Mutating a nanobody against Elongin-B

The target is Elongin-B from Neoptera, a group of winged insects, and the sequence used may cover just one domain of it.

Target sequence: MMDVFLMIRRKKLTIFTDAKDTTTVLELKKMIEGILKVPPPSQMLFNKDSQLMEDEKTLAEYGLTSATAKAQSPAPIGLALRKENGEFEALDLTPYSAPPDLPDVMKSQETNGQEQMDQH

Starting nanobody: QVQLVESGGGLVQAGGSLRLSCAASGFTSRNYEMAWFRRAPGKEREFVAYIYYRTDMTEYTDSVKGRFTISRDHAKNTVSLQMNSLRPEDTAVYYCAKLVLTPQGTKKYWGQGTRVTVSA

A model of the two together, with the target as the first chain:
Amino acid sequence: MMDVFLMIRRKKLTIFTDAKDTTTVLELKKMIEGILKVPPPSQMLFNKDSQLMEDEKTLAEYGLTSATAKAQSPAPIGLALRKENGEFEALDLTPYSAPPDLPDVMKSQETNGQEQMDQH
Amino acid sequence: QVQLVESGGGLVQAGGSLRLSCAASGFTSRNYEMAWFRRAPGKEREFVAYIYYRTDMTEYTDSVKGRFTISRDHAKNTVSLQMNSLRPEDTAVYYCAKLVLTPQGTKKYWGQGTRVTVSA
Repeated sequence: MMDVFLMIRRKKLTIFTDAKDTTTVLELKKMIEGILKVPPPSQMLFNKDSQLMEDEKTLAEYGLTSATAKAQSPAPIGLALRKENGEFEALDLTPYSAPPDLPDVMKSQETNGQEQMDQH
Repeated sequence: QVQLVESGGGLVQAGGSLRLSCAASGFTSRNYEMAWFRRAPGKEREFVAYIYYRTDMTEYTDSVKGRFTISRDHAKNTVSLQMNSLRPEDTAVYYCAKLVLTPQGTKKYWGQGTRVTVSA
């Protein structure tokens, strides 16, 4: 088993932690529970390829290895939480992955296509 | 595409039992949860029962606890709702829902519904 170094992101939250490549996703969710007080069934974790990480699988099965998850370059894991209505929120990583460097350039794209998937 | 077909509705006297079944076809992902909802005449659709995919843990709305049981048959890709000790206020159209876990949050897919009528 080899050490893997993780950067768990949700909105403005960042958690840096280490684990083993043989650590299960459920074990990682329990570590997050200790920090955020959110139980594992209310957590979704996504790797960098937007794969939903299943509780019974290991981190290595999702490409998190000592080669890809280094102390100097921790592997990103997206976190989304279950809302009070029982539905999960959308994964939100945009503010951290797109730092501002053109303050005069305003992107007026309204990417709020939230009704695109609401057909009945 | 994904289709949900409910069955098992009908007319039953108060105190009786019915078993609803929901067959799901077109599955291309195992990242989903299943639920039953119902809509009584003149009311909005309400949550009845929920089953977590990963753990088969269940939740119920208070008015049905101890009377209704949600269950899942992984081999047949079906979810069932055993309804015991039925009351006239359980009269509603019952909907099966597939709750898909995505990076955009929970997406809901509805069946066509099956009518349950409980006579006094």

The target's site combines hydrophobic side chains (Met44 and Phe46 on strands, Leu52 and Phe88 in loops) with charged loop residues such as Glu54, Arg82 and Glu87. Numbering runs sequentially along each chain, and residues belong to the binder unless assigned to the target. All structures and outcomes here are computed, with nothing measured in a laboratory.

Initially, CDR3 lays Leu101 and Pro103 on the hydrophobic patch, while Thr106 and Lys108 meet target Glu87. In CDR1, Asn31 touches target Leu52 and Glu33 pairs with target Arg82, which also hydrogen-bonds to the binder's Tyr50 in CDR2.

G105V+T106A+K107V: keep or toss? Toss; predicted binding worsens greatly. In CDR3, Gly105 skims the target, Thr106 hydrogen-bonds to the backbone of target Phe88, and Lys107 has no lasting partner. The candidate cannot be placed reliably, so its new contacts are unknown.

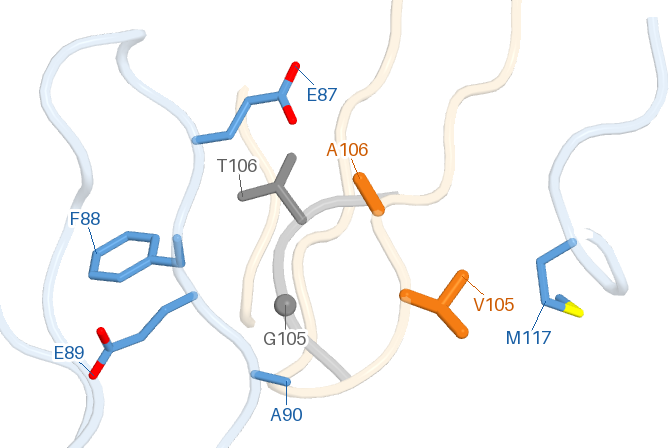
G105V+T106A near target Glu87 to Ala90, with old side chains gray, new ones orange and target residues blue. The close-ups each come from a single predicted structure, whose polar contacts are dashed; the text counts only contacts that most of the models share.

Can R54K+T106M+K107M be regarded as beneficial? No, it is predicted to be highly detrimental, and no credible complex emerges. Arg54 in CDR2 only grazes target Glu54 and Glu56, and lysine retains its charge. Losing the hydroxyl at 106 may matter more, though nothing isolates it.

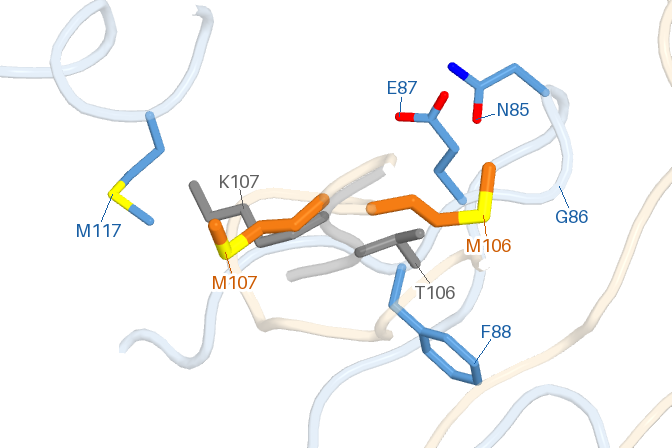
T106M+K107M beside target Asn85 to Phe88.

How would you characterise N31H+M57L+T106S? Favourable: predicted binding improves, and all three mutations are carried forward. His31 keeps target Leu52 and also reaches target Glu54, Ser106 preserves threonine's contacts, and Leu57 in CDR2 has no steady partner. Framework Phe47 now meets target Asn85. The wider footprint may help.

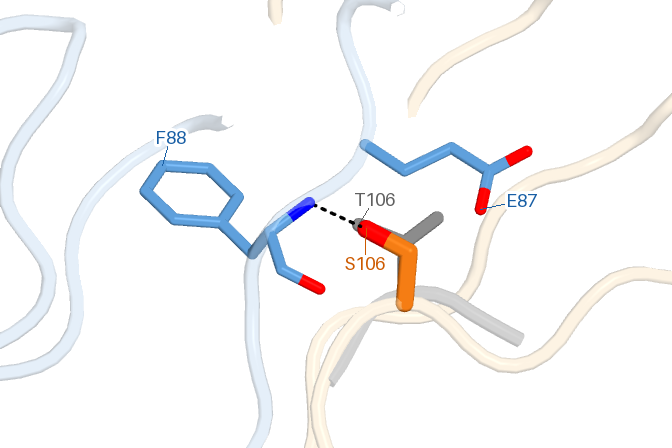
T106S beside target Glu87 and Phe88.

Does Y52W+G105Y+S106M make a weaker binder? Yes, a much weaker one in prediction, with no dependable placement. Tyr52 in CDR2 has no stable contact, but Gly105 and Ser106 lie against the target's Phe88 loop, where large replacements may not fit.

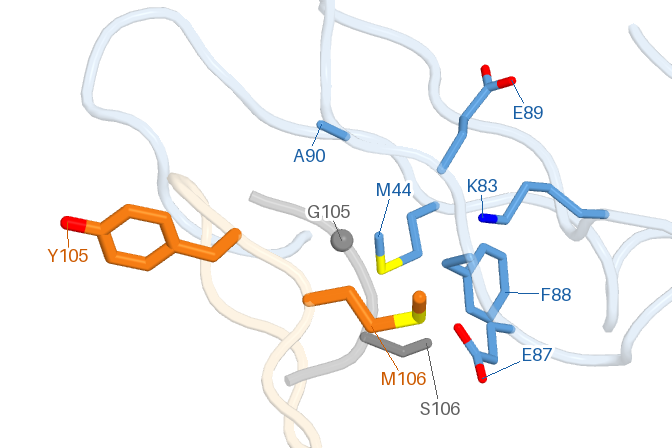
G105Y+S106M near target Met44, Glu87 and Phe88.

Keep or toss Y52F+L101Y+P103L? Toss; modelled binding falls sharply, leaving the new geometry uncertain. Leu101 normally nestles among target Met44, Leu52 and Phe88, and Pro103 rests on target Phe46. Enlarging both plausibly spoils that fit.

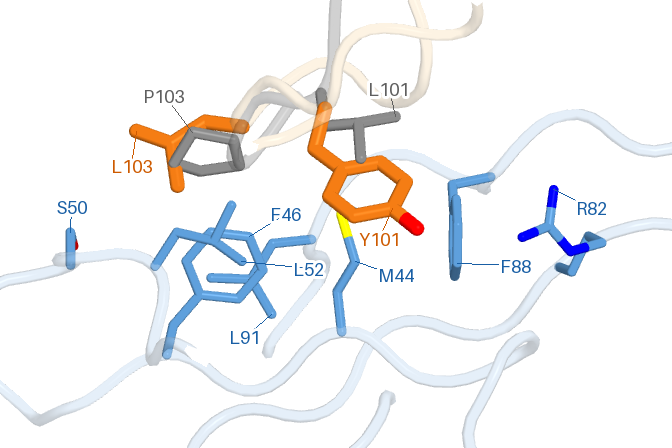
L101Y+P103L among target Met44, Phe46, Leu52 and Phe88.

Is H31Y+Y52D+R54Y beneficial? No, it is computed to be very harmful, and no trustworthy arrangement appears. In the best design so far, Arg54 forms salt bridges with target Glu54 and Glu56. Removing that positive charge while adding a negative one probably suits this acidic patch poorly.

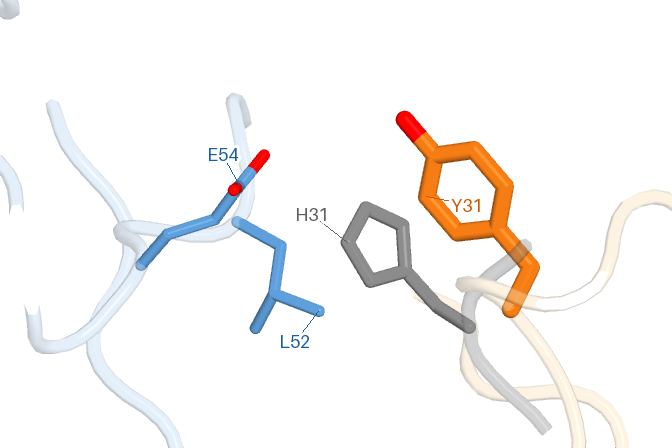
H31Y beside target Leu52 and Glu54.

What is the effect of Y52I+P103D+S106F? Very unfavourable: predicted binding suffers, and the binder finds no convincing position. Aspartate would put a charge where proline meets target Phe46, and phenylalanine could crowd the backbone pairing with target Phe88.

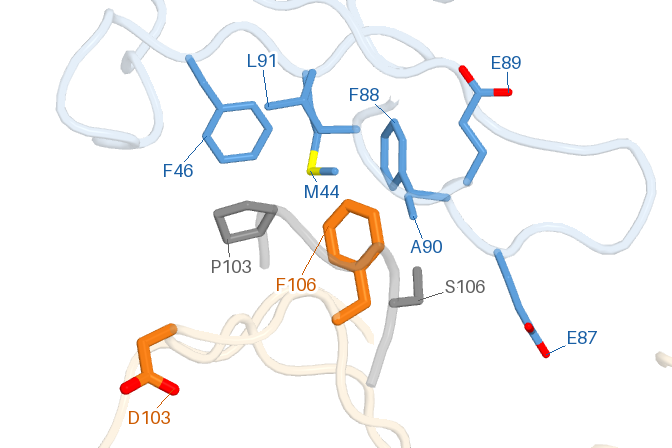
P103D+S106F near target Phe46, Glu87, Phe88 and Leu91.

Might Y52T+T55S+Q104E weaken the binder? It is predicted to be stronger, in fact, and becomes the best design so far. Thr52 now brushes target Pro41, position 55 in CDR2 still lacks a partner, and Glu104 in CDR3 grazes target Ala90 as glutamine does. These faint contacts do not explain the gain.

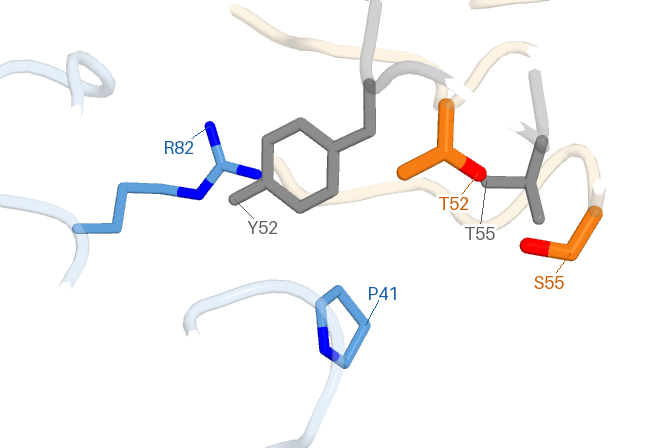
Y52T+T55S near target Pro41 and Arg82.

E33Y: keep or toss? Toss; expected binding drops steeply. Tyrosine leans on target Phe88 but surrenders the salt bridge to target Arg82. Although Glu59 picks up that arginine, other contacts disappear, including His31's hydrogen bond to target Glu54 and Phe47's contact with target Asn85. The original charge pair seems to help position the binder.

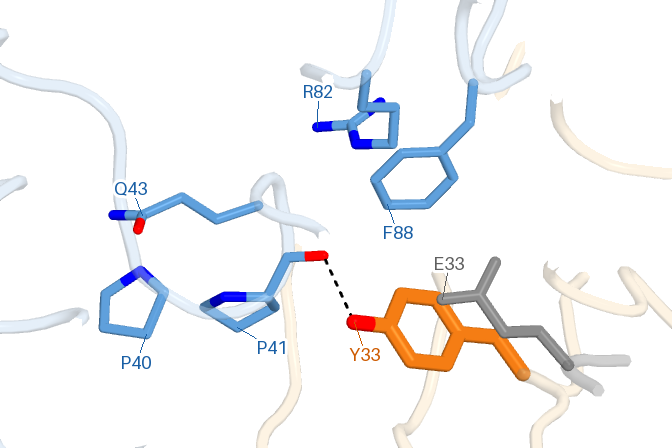
E33Y with target Pro41, Arg82 and Phe88.

Does restoring threonine with S106T help? No, it is detrimental in the prediction. Both residues touch target Glu87 and make the same hydrogen bonds to target Phe88, so the contacts leave the cost of the extra methyl group unexplained.

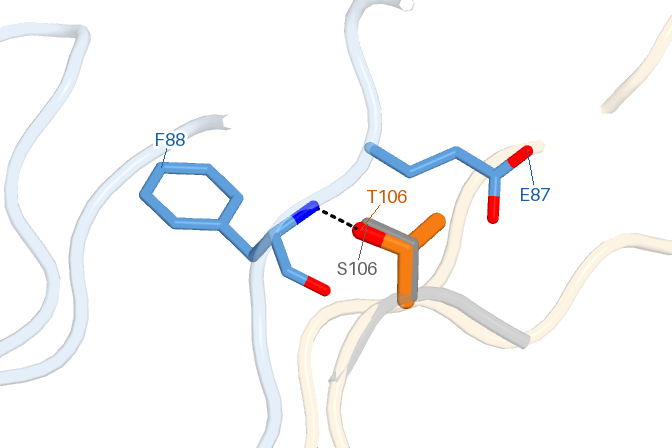
S106T beside target Glu87 and Phe88.

How should we describe P103G? Strongly unfavourable for modelled binding. The backbone hydrogen bond to target Leu91 survives, but packing against target Phe46 goes, as does His31's hydrogen bond to target Glu54. Proline probably supplies both a nonpolar surface and loop stiffness.

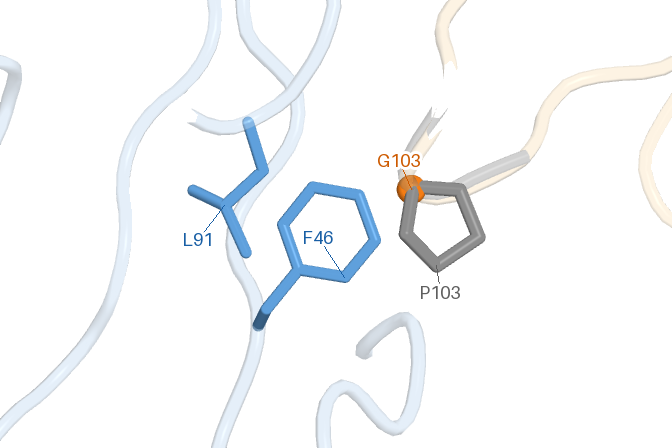
P103G beside target Phe46 and Leu91.

Would H31Y+S106I+K108R give a weaker binder? Yes, far weaker by prediction, with no reliable complex to inspect. Arginine retains the charge that pairs Lys108 with target Glu87, but isoleucine replaces serine's hydroxyl with branched bulk, and tyrosine enlarges the ring beside target Glu54. Any of them could contribute.

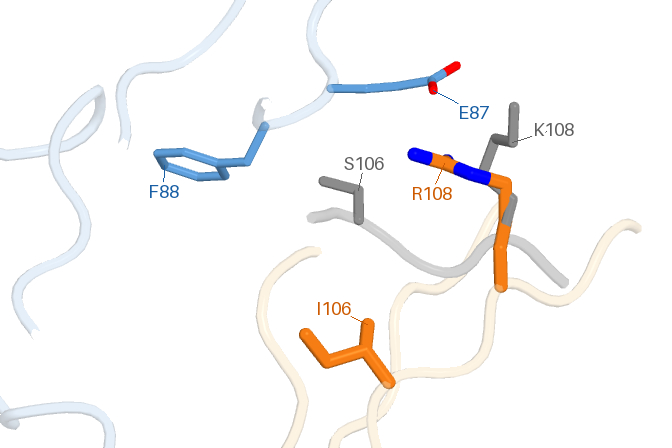
S106I+K108R beside target Glu87 and Phe88.

Do we keep T52W or toss it? Toss; computed binding is much worse. Threonine lightly touches target Pro41, whereas tryptophan reaches target Phe88, and Phe47 loses target Asn85. The large ring may gain its contact by shifting the rest of the binder.

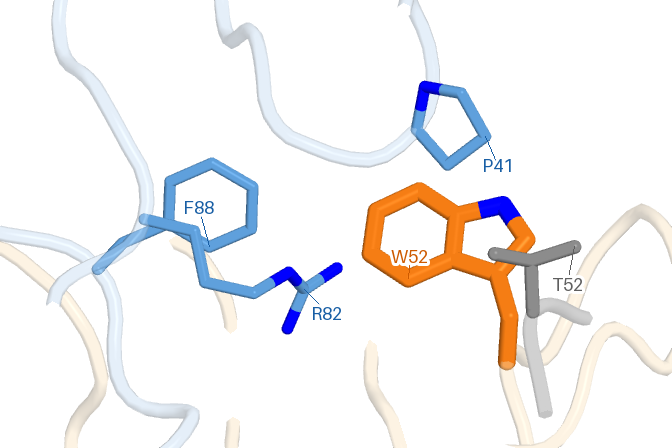
T52W among target Pro41, Arg82 and Phe88.

Can L57F be counted as beneficial? Yes, predicted binding improves, making this the best design so far. By now Leu57 rests against target Pro41, and phenylalanine keeps that partner. Aromatic faces often sit well on proline rings, which may explain the gain.

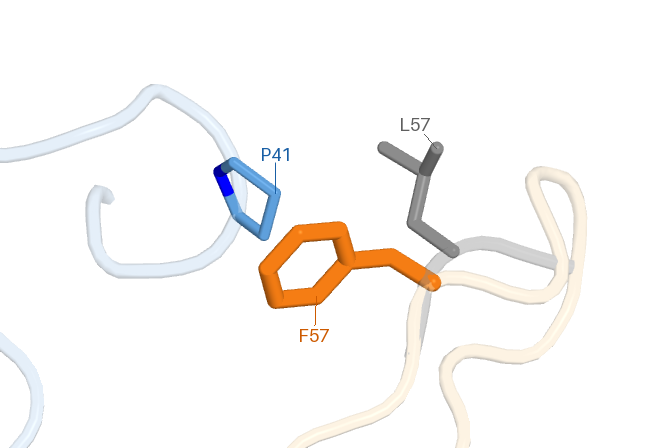
L57F beside target Pro41.

What does H31N+T52L+P103Y do? It is very unfavourable for predicted binding. Leu52 presses on target Pro41, and Tyr103 adds packing with target Ser50 and Leu91, but Asn31 loses target Glu54. That loss, or the missing proline rigidity, may outweigh the added contacts.

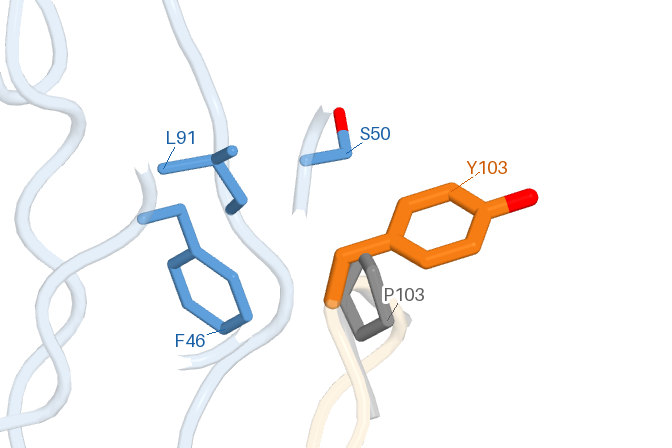
P103Y among target Phe46, Ser50 and Leu91.

Is the binder weaker with E33Y+L99Q+G105Y? Yes, it is modelled as much weaker, without a settled placement. E33Y already does harm alone. Changing Leu99 in CDR3, which skims target Gly86, and enlarging Gly105 may add to the damage.

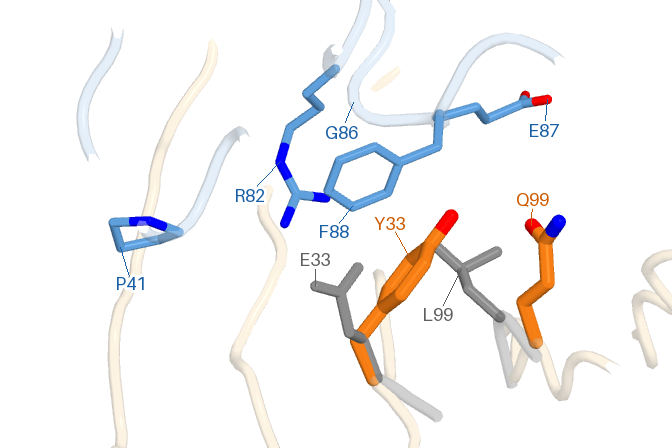
E33Y+L99Q near target Arg82, Gly86 and Phe88.

H31F+E33S+T102S: keep or toss? Toss; predicted binding worsens greatly. Phe31 retains histidine's packing partners, Ser102 in CDR3 stays peripheral, and Leu99 gains target Glu87. The likeliest cost is Ser33, which offers target Arg82 a hydrogen bond in place of a salt bridge.

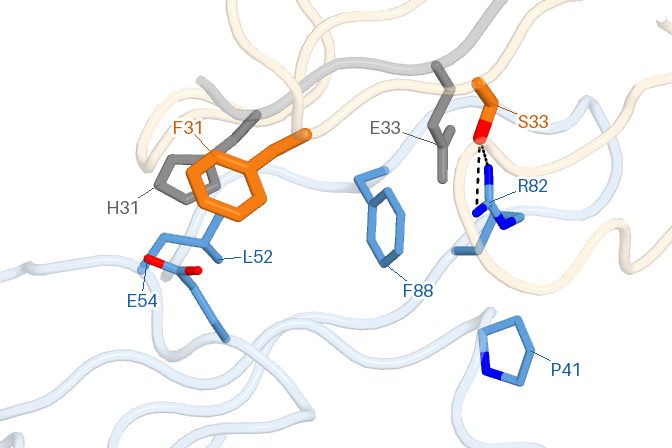
H31F+E33S near target Leu52, Glu54 and Arg82.

Does R54L+L99D+G105P benefit binding? No, it is expected to be severely detrimental, and the complex is uncertain. Leucine cannot form salt bridges with target Glu54 and Glu56, aspartate brings charge near target Gly86, and proline restricts a backbone that may need glycine's freedom.

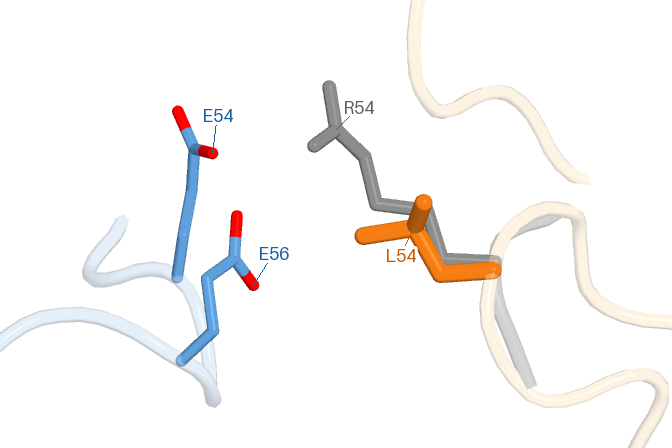
R54L beside target Glu54 and Glu56.

How would you characterise T102S alone? Neutral: predicted binding is about the same, and the mutation is not adopted. Either residue only brushes target Met44 and Phe46. This suggests that the earlier loss with H31F+E33S+T102S comes from its other mutations.

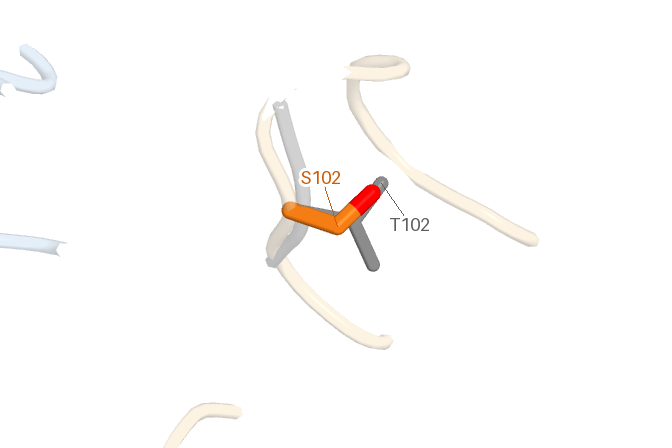
T102S in the binder.

The best design overall is the L57F candidate, which carries N31H+Y52T+T55S+M57F+Q104E+T106S relative to the start. It has a confidently modelled interface and far better predicted binding than the starting nanobody.

Final sequence: QVQLVESGGGLVQAGGSLRLSCAASGFTSRHYEMAWFRRAPGKEREFVAYITYRSDFTEYTDSVKGRFTISRDHAKNTVSLQMNSLRPEDTAVYYCAKLVLTPEGSKKYWGQGTRVTVSA

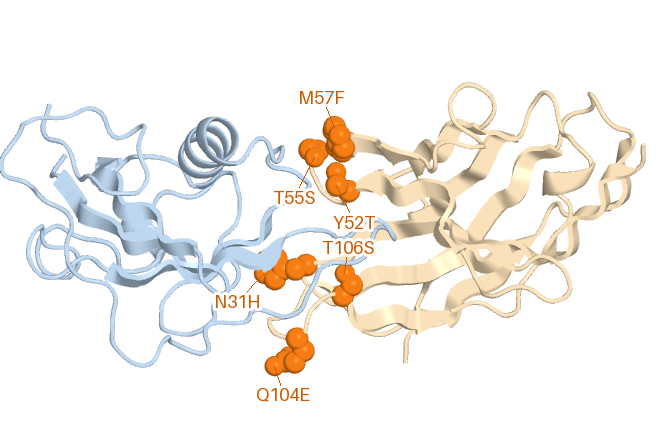
The final complex, with the target pale blue, the binder pale orange and side chains that differ from the start as orange spheres.

What, then, does this target want? The predictions favour a compact CDR3, with Leu101 among target Met44, Leu52 and Phe88, Pro103 on target Phe46, and backbone hydrogen bonds to target Phe88 and Leu91. At 106 they prefer a small serine even to threonine. They also favour complementary charges, most clearly Glu33 against target Arg82. Arg54 facing target Glu54 and Glu56, Lys108 facing target Glu87, and His31 on target Leu52 and Glu54 fit the picture, although these, like Leu101 and Gly105, are only ever mutated in combination.

Beside target Pro41, the predictions favour an aromatic ring at 57 and threonine over tryptophan at 52. They argue against removing the acid at 33, replacing Pro103, or adding bulk at 105 and 106, and they suggest that a new contact seldom repays the loss of an established one at this site.